User: The target is a TetR/AcrR family transcriptional regulator: MSLAVARKPLRADAARNVDKIITAARQCFREFGPDVPLQTIAMTAGVGPATLFRNFADKEELVLAALNRQLRLTVDPVIEGALADIDAAAGLFRVMESLMDASSADANLLGAVAGRRELLTGITGSLMESISVLLVRGQGQGSLRPDISMTDMFRLLAMLIGVVDTMEPGSDAWRRPLALVEDAIRTTRPARPLPPHVPVPAATTPAAPPLAALEDPELG

The starting design is a 64-residue minibinder: MSKEELEEIARLAQALVNIAESRRKRSKDGSYSSSSIGFFFAADALRAYVKKDPGGEEIVKKYS

How does it sit on the target?

Advisor: All structures and binding outcomes here are computed predictions, not measurements. The binder's first helix lays Glu8, Arg11 and Leu12 against the target loop around Val200, with Leu12 also reaching target Phe154. Its second helix covers a largely nonpolar target surface that includes Leu110, Met128, Phe154 and Ile161. Binder Ser33, Ser34 and Ser35 hydrogen-bond to target Asp165, while binder Asp44 forms a salt bridge with target Arg117.

User: Binder Leu12 rests against target Phe154 and Val200. Does Leu12Lys improve complementarity?

Advisor: No, predicted binding worsens sharply, and the mutant cannot be placed reliably. A charged side chain probably suits these nonpolar neighbours poorly.

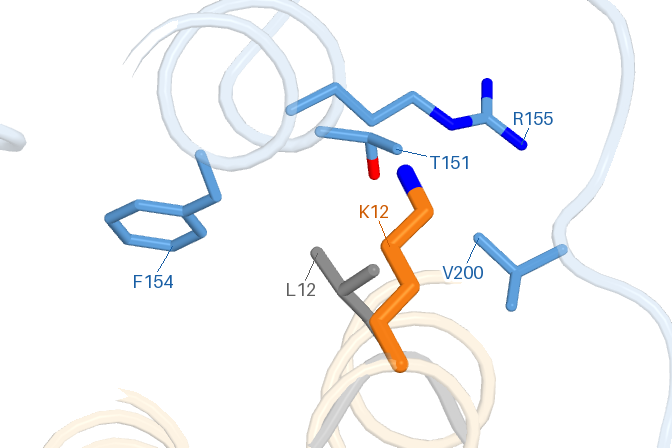
Leu12Lys overlaid on the earlier pose, with the old side chain gray, the new one orange, and target Thr151, Phe154, Arg155 and Val200 blue. These views use one predicted model apiece and draw its polar contacts as dashes; the description keeps to bonds found in a majority of the models.

User: Binder Arg11 hydrogen-bonds to the backbone of target Val200 and touches Ala202, while binder Leu16 meets target Ala158. Would Arg11Glu+Leu16Arg be preferred over the start?

Advisor: No, the start is predicted to bind far better. The mutant's pose is uncertain. Glutamate cannot donate that hydrogen bond, and arginine brings charge to a nonpolar contact, so either change could be responsible.

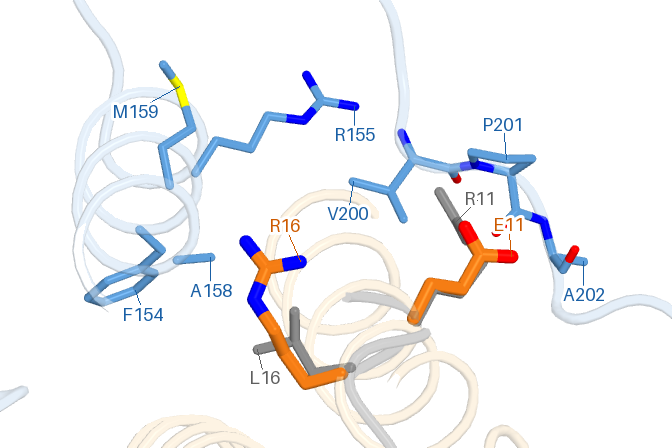
Arg11Glu+Leu16Arg overlaid on the earlier pose, near target Ala158, Val200 and Ala202.

User: Binder Tyr49 touches target Met128, Glu129 and Phe154 and hydrogen-bonds to Ser132. Is Tyr49Val tolerated without loss of affinity?

Advisor: No, much of the predicted affinity is lost, and no dependable pose emerges. Valine is probably too short to cover the surface under the ring.

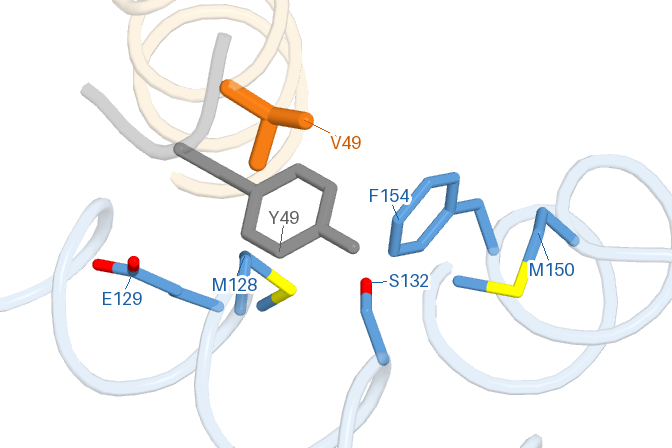
Tyr49Val beside target Met128, Glu129, Ser132 and Phe154.

User: Binder Glu8 hydrogen-bonds to target Thr151, His197 and the Val200 backbone, and binder Ala45 touches target Thr124 and Met128. Is binding lost with Glu8Gln+Ala45Ile?

Advisor: Yes, modelled binding declines, leaving the placement unclear. Glutamine may disturb the hydrogen bonds, or isoleucine may crowd the target helix; this mutant cannot separate the two.

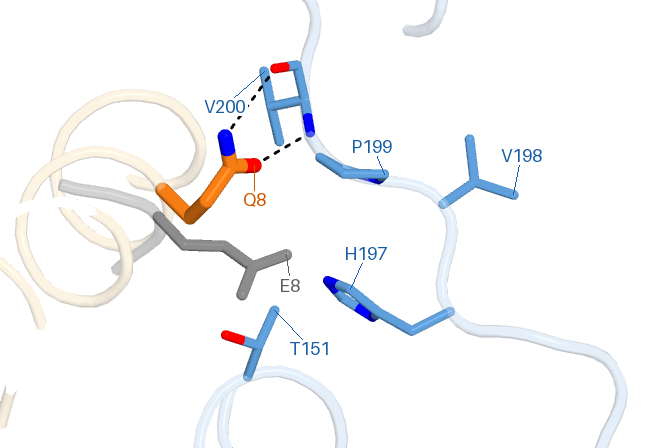
Glu8Gln beside target Thr151, His197 and Val200.

User: Does Tyr49Phe, which keeps the binder's ring but removes the hydroxyl bonded to target Ser132, improve complementarity?

Advisor: Yes, predicted binding improves, making this the best design so far. Phe49 keeps the same neighbours, while binder Ile37 gains contact with target Gly111, and binder Asp44 with target Thr121. Together with the valine result, this suggests that the site favors the ring and does better without the hydroxyl.

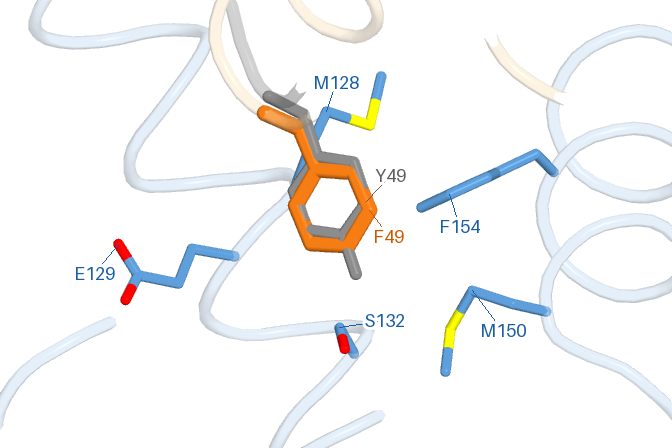
Tyr49Phe beside target Met128, Glu129, Ser132 and Phe154.

User: Binder Phe39 lies on target Ala158, Ile161 and Gly162. Would Phe39Trp be preferred over the best design so far?

Advisor: No, neither is predicted to bind appreciably better, so Phe39 stays. Tryptophan keeps those contacts and adds a hydrogen bond to the Ala158 backbone. Either ring apparently covers this patch adequately.

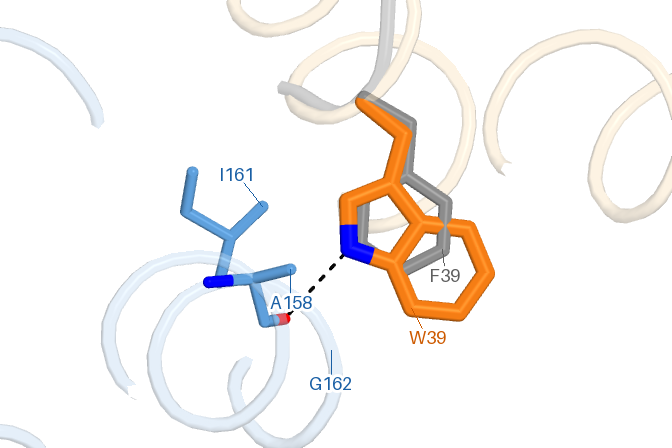
Phe39Trp beside target Ala158, Ile161 and Gly162.

User: Is Glu8Val tolerated, at the binder position that hydrogen-bonds to target Thr151, His197 and Val200?

Advisor: No, computed affinity falls steeply, with no trustworthy pose. Valine's side chain cannot make those bonds, which likely help hold the first helix against the target loop.

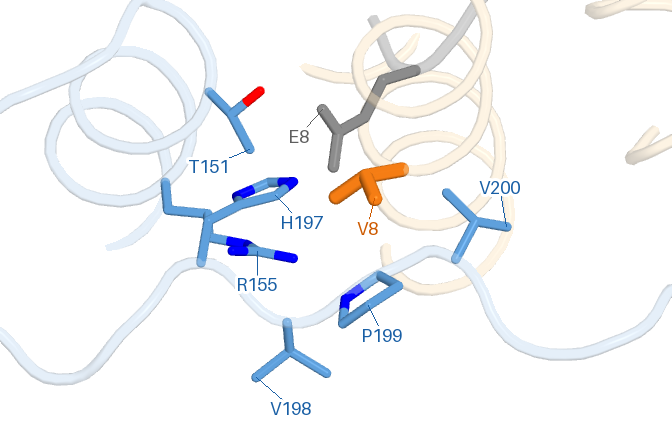
Glu8Val beside target Thr151, His197 and Val200.

User: Binder Asn18 grazes target Ala203 and Thr204, and binder Ser33 hydrogen-bonds to target Asp165. Is binding lost with Asn18Phe+Ser33Tyr?

Advisor: Yes, predicted binding declines. Phe18 reaches target Pro206, and Tyr33 touches Asp165 without the hydrogen bond. Binder Ile37 and Phe49 also lose contact with target Gly111 and Phe154, respectively. These losses may outweigh the new packing, though neither change is isolated.

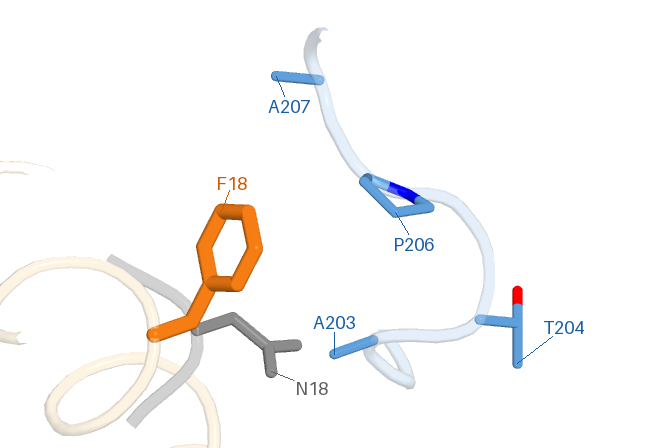
Asn18Phe beside target Ala203, Thr204 and Pro206.

User: Binder Phe40 leans on target Arg117. Does Phe40Asp improve complementarity?

Advisor: No, modelled binding is essentially unchanged, so the change is not kept. Asp40 forms a salt bridge with Arg117, as does binder Arg23 with target Asp165, but binder Leu12, Leu16 and Phe41 lose some packing. The gains and losses may cancel.

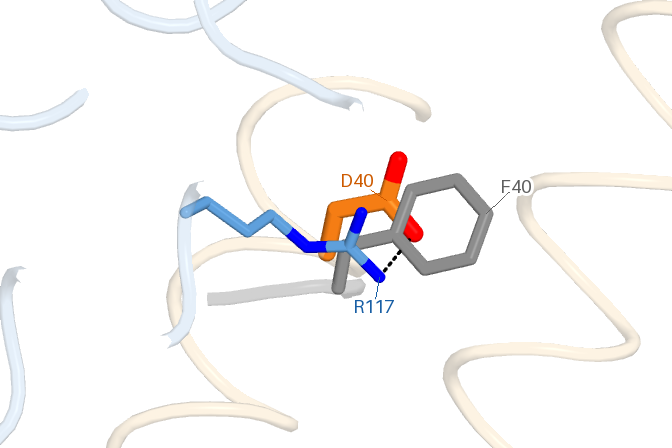
Phe40Asp beside target Arg117.

User: Would Phe40Val, at that same contact with target Arg117, be preferred?

Advisor: Yes, it is predicted to bind better and joins Phe49 in the best design so far. Val40 still touches Arg117, and binder Phe41 gains target Ala114, although binder Asp44 loses target Thr121. A compact, uncharged side chain may let the neighbouring ring settle better.

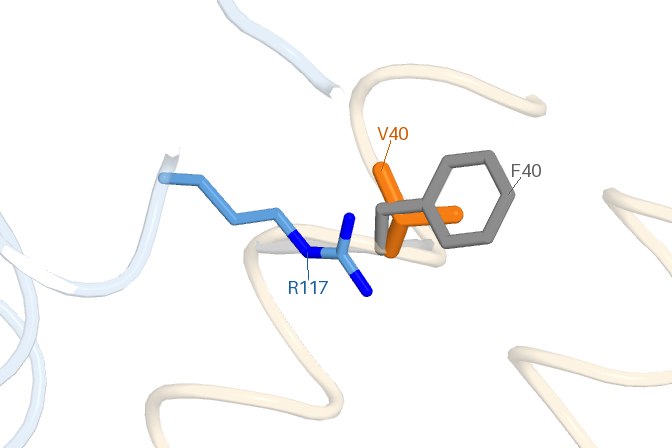
Phe40Val beside target Arg117.

User: Binder Phe41 now sits among target Leu110, Val113, Ala114, Arg117 and Leu120. Is Phe41Ile tolerated without loss of affinity?

Advisor: No, predicted affinity drops. Ile41 reaches only Leu110, suggesting that this pocket needs the ring's size as well as its nonpolar character.

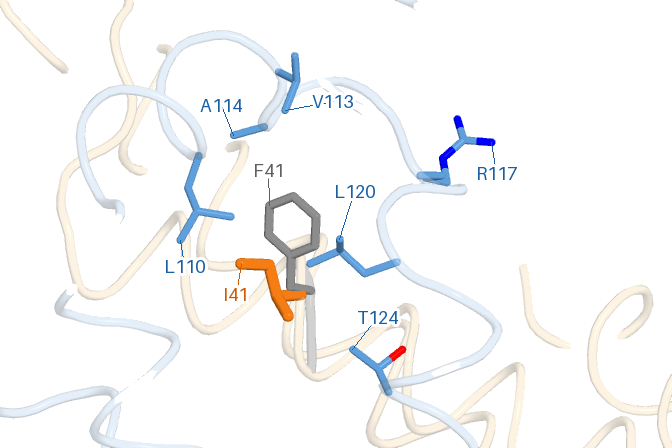
Phe41Ile beside target Leu110, Val113, Ala114, Arg117 and Leu120.

User: Tyr32, in the binder's connecting loop, touches target Ala114. Is binding lost with Tyr32His?

Advisor: Yes, computed binding declines greatly. His32 only brushes Ala114, and binder Ile9 loses target Met150. The smaller, more polar ring may support the loop less well, but these contacts hardly explain so large an effect.

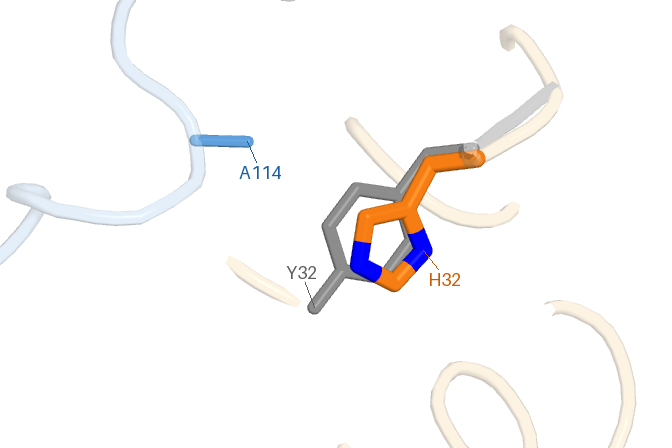
Tyr32His beside target Ala114.

User: Binder Ile9 contacts target Met150 and Phe154. Does Ile9Met improve complementarity?

Advisor: No, predicted binding worsens. Met9 keeps only Met150, and amid other shifts binder Phe41 loses target Ala114 and Arg117. Branched isoleucine may brace against Phe154 better than flexible methionine.

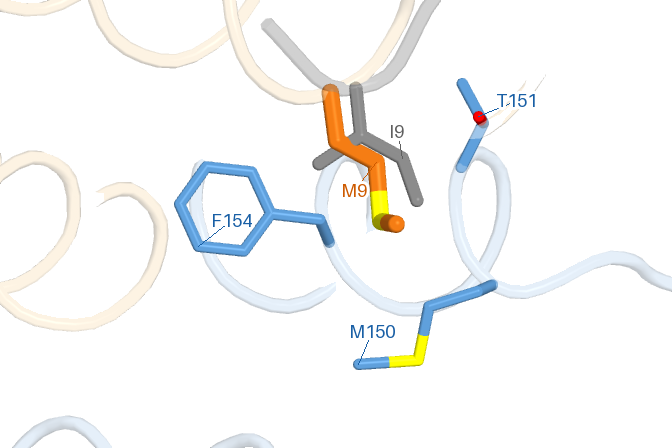
Ile9Met beside target Met150, Thr151 and Phe154.

User: Binder Gly38, in the second helix, scarcely reaches target Ile161. Would Gly38Phe be preferred?

Advisor: No, the best design so far is expected to bind far better. Phe38 contacts target Ala102, Ser103, Leu110 and Ile161, but binder Leu16 loses target Ala158 and binder Phe41 loses target Ala114. The ring may act as a wedge, unsettling the existing packing.

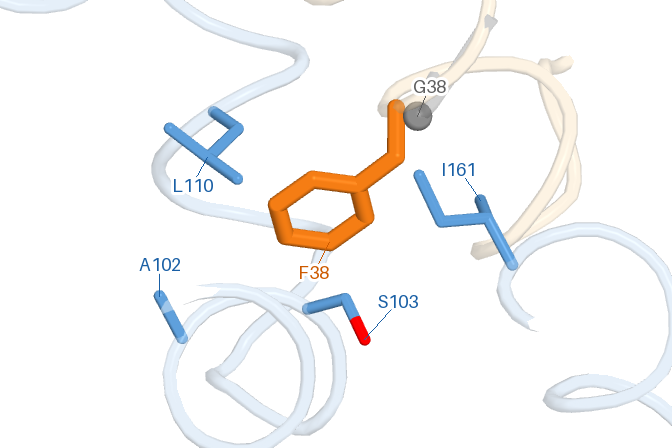
Gly38Phe beside target Ala102, Ser103, Leu110 and Ile161.

User: Binder Ala42 makes only glancing contact with target Met128 and Ile161. Is Ala42Phe tolerated?

Advisor: Yes, and predicted affinity even improves, so Phe42 is carried forward. It nestles among target Met128, Phe154, Leu157, Ala158 and Ile161, although binder Ile9 loses target Met150. The ring probably fills a nonpolar hollow that alanine leaves empty.

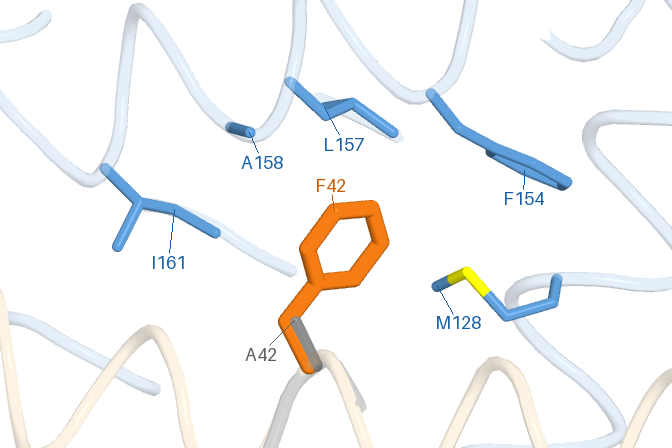
Ala42Phe beside target Met128, Phe154, Leu157, Ala158 and Ile161.

User: Binder Leu16 touches target Ala158. Is binding lost with Leu16Tyr?

Advisor: No, modelled binding is preserved, but with no gain Leu16 stays. Tyrosine makes the same contact, while binder Lys52 loses its salt bridge to target Glu129. The position seems to accommodate a larger neutral residue without benefiting.

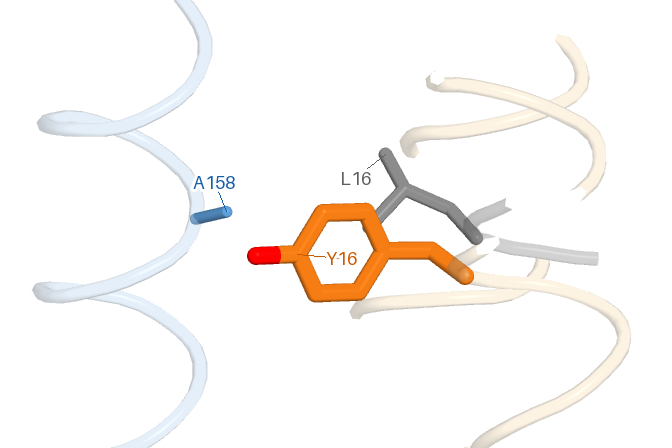
Leu16Tyr beside target Ala158.

User: The backbone of binder Ser34 hydrogen-bonds to target Asp165, and binder Ala45 rests on target Thr124 and Met128. Does Ser34Pro+Ala45Gly improve complementarity?

Advisor: Yes, predicted binding improves, and both changes are kept. The new residues only skim the target and that hydrogen bond disappears, but binder Ile9 regains target Met150 and binder Asp44 regains target Thr121. Proline may steady the start of the second helix, or glycine may allow a closer approach; neither can be credited alone.

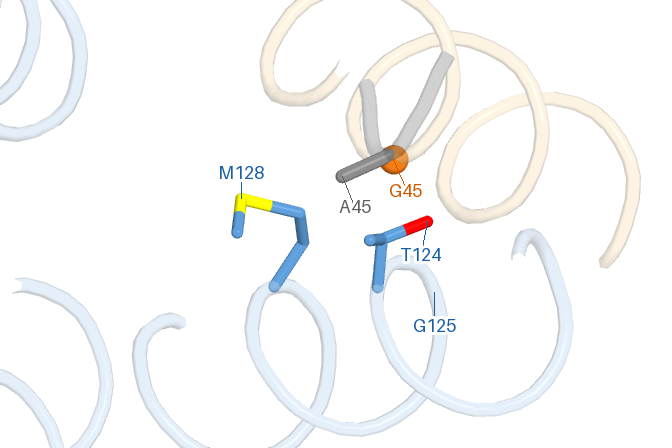
Ala45Gly beside target Thr124, Gly125 and Met128.

User: Which design is best overall, and what does this target want from a binder?

Advisor: The best carries Ser34Pro+Phe40Val+Ala42Phe+Ala45Gly+Tyr49Phe. Its interface is modelled with confidence, and it is predicted to bind far better than the start.

Its sequence is: MSKEELEEIARLAQALVNIAESRRKRSKDGSYSPSSIGFVFFADGLRAFVKKDPGGEEIVKKYS

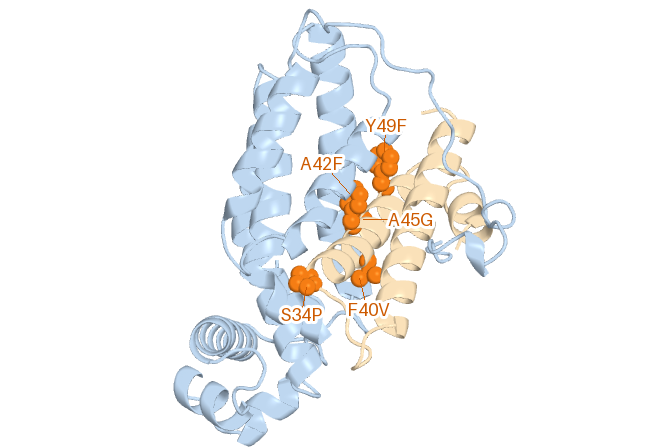
The final complex, with the target pale blue, the binder pale orange, and side chains that differ from the start as orange spheres.

The predictions favor an aromatic face on the binder's second helix: Phe41 near target Leu110 and Leu120, Phe42 and Phe49 around target Met128 and Phe154, and phenylalanine or tryptophan at position 39. Around these rings they favor compact binder residues: Gly38, Val40, and Pro34 together with Gly45.

They also favor keeping binder Glu8 for its hydrogen bonds, nonpolar Ile9 and Leu12 against target Phe154, and Tyr32 in the binder's loop. The best design retains the polar links from binder Ser33 and Ser35 to target Asp165, and from binder Asp44 to target Arg117.

On the binder, the predictions argue against lysine at 12, valine at 8, aliphatic replacements for the rings at 41 and 49, and a large ring at 38. Extra contacts alone do not ensure better predicted binding; added bulk appears to help where the target has a nonpolar space to receive it.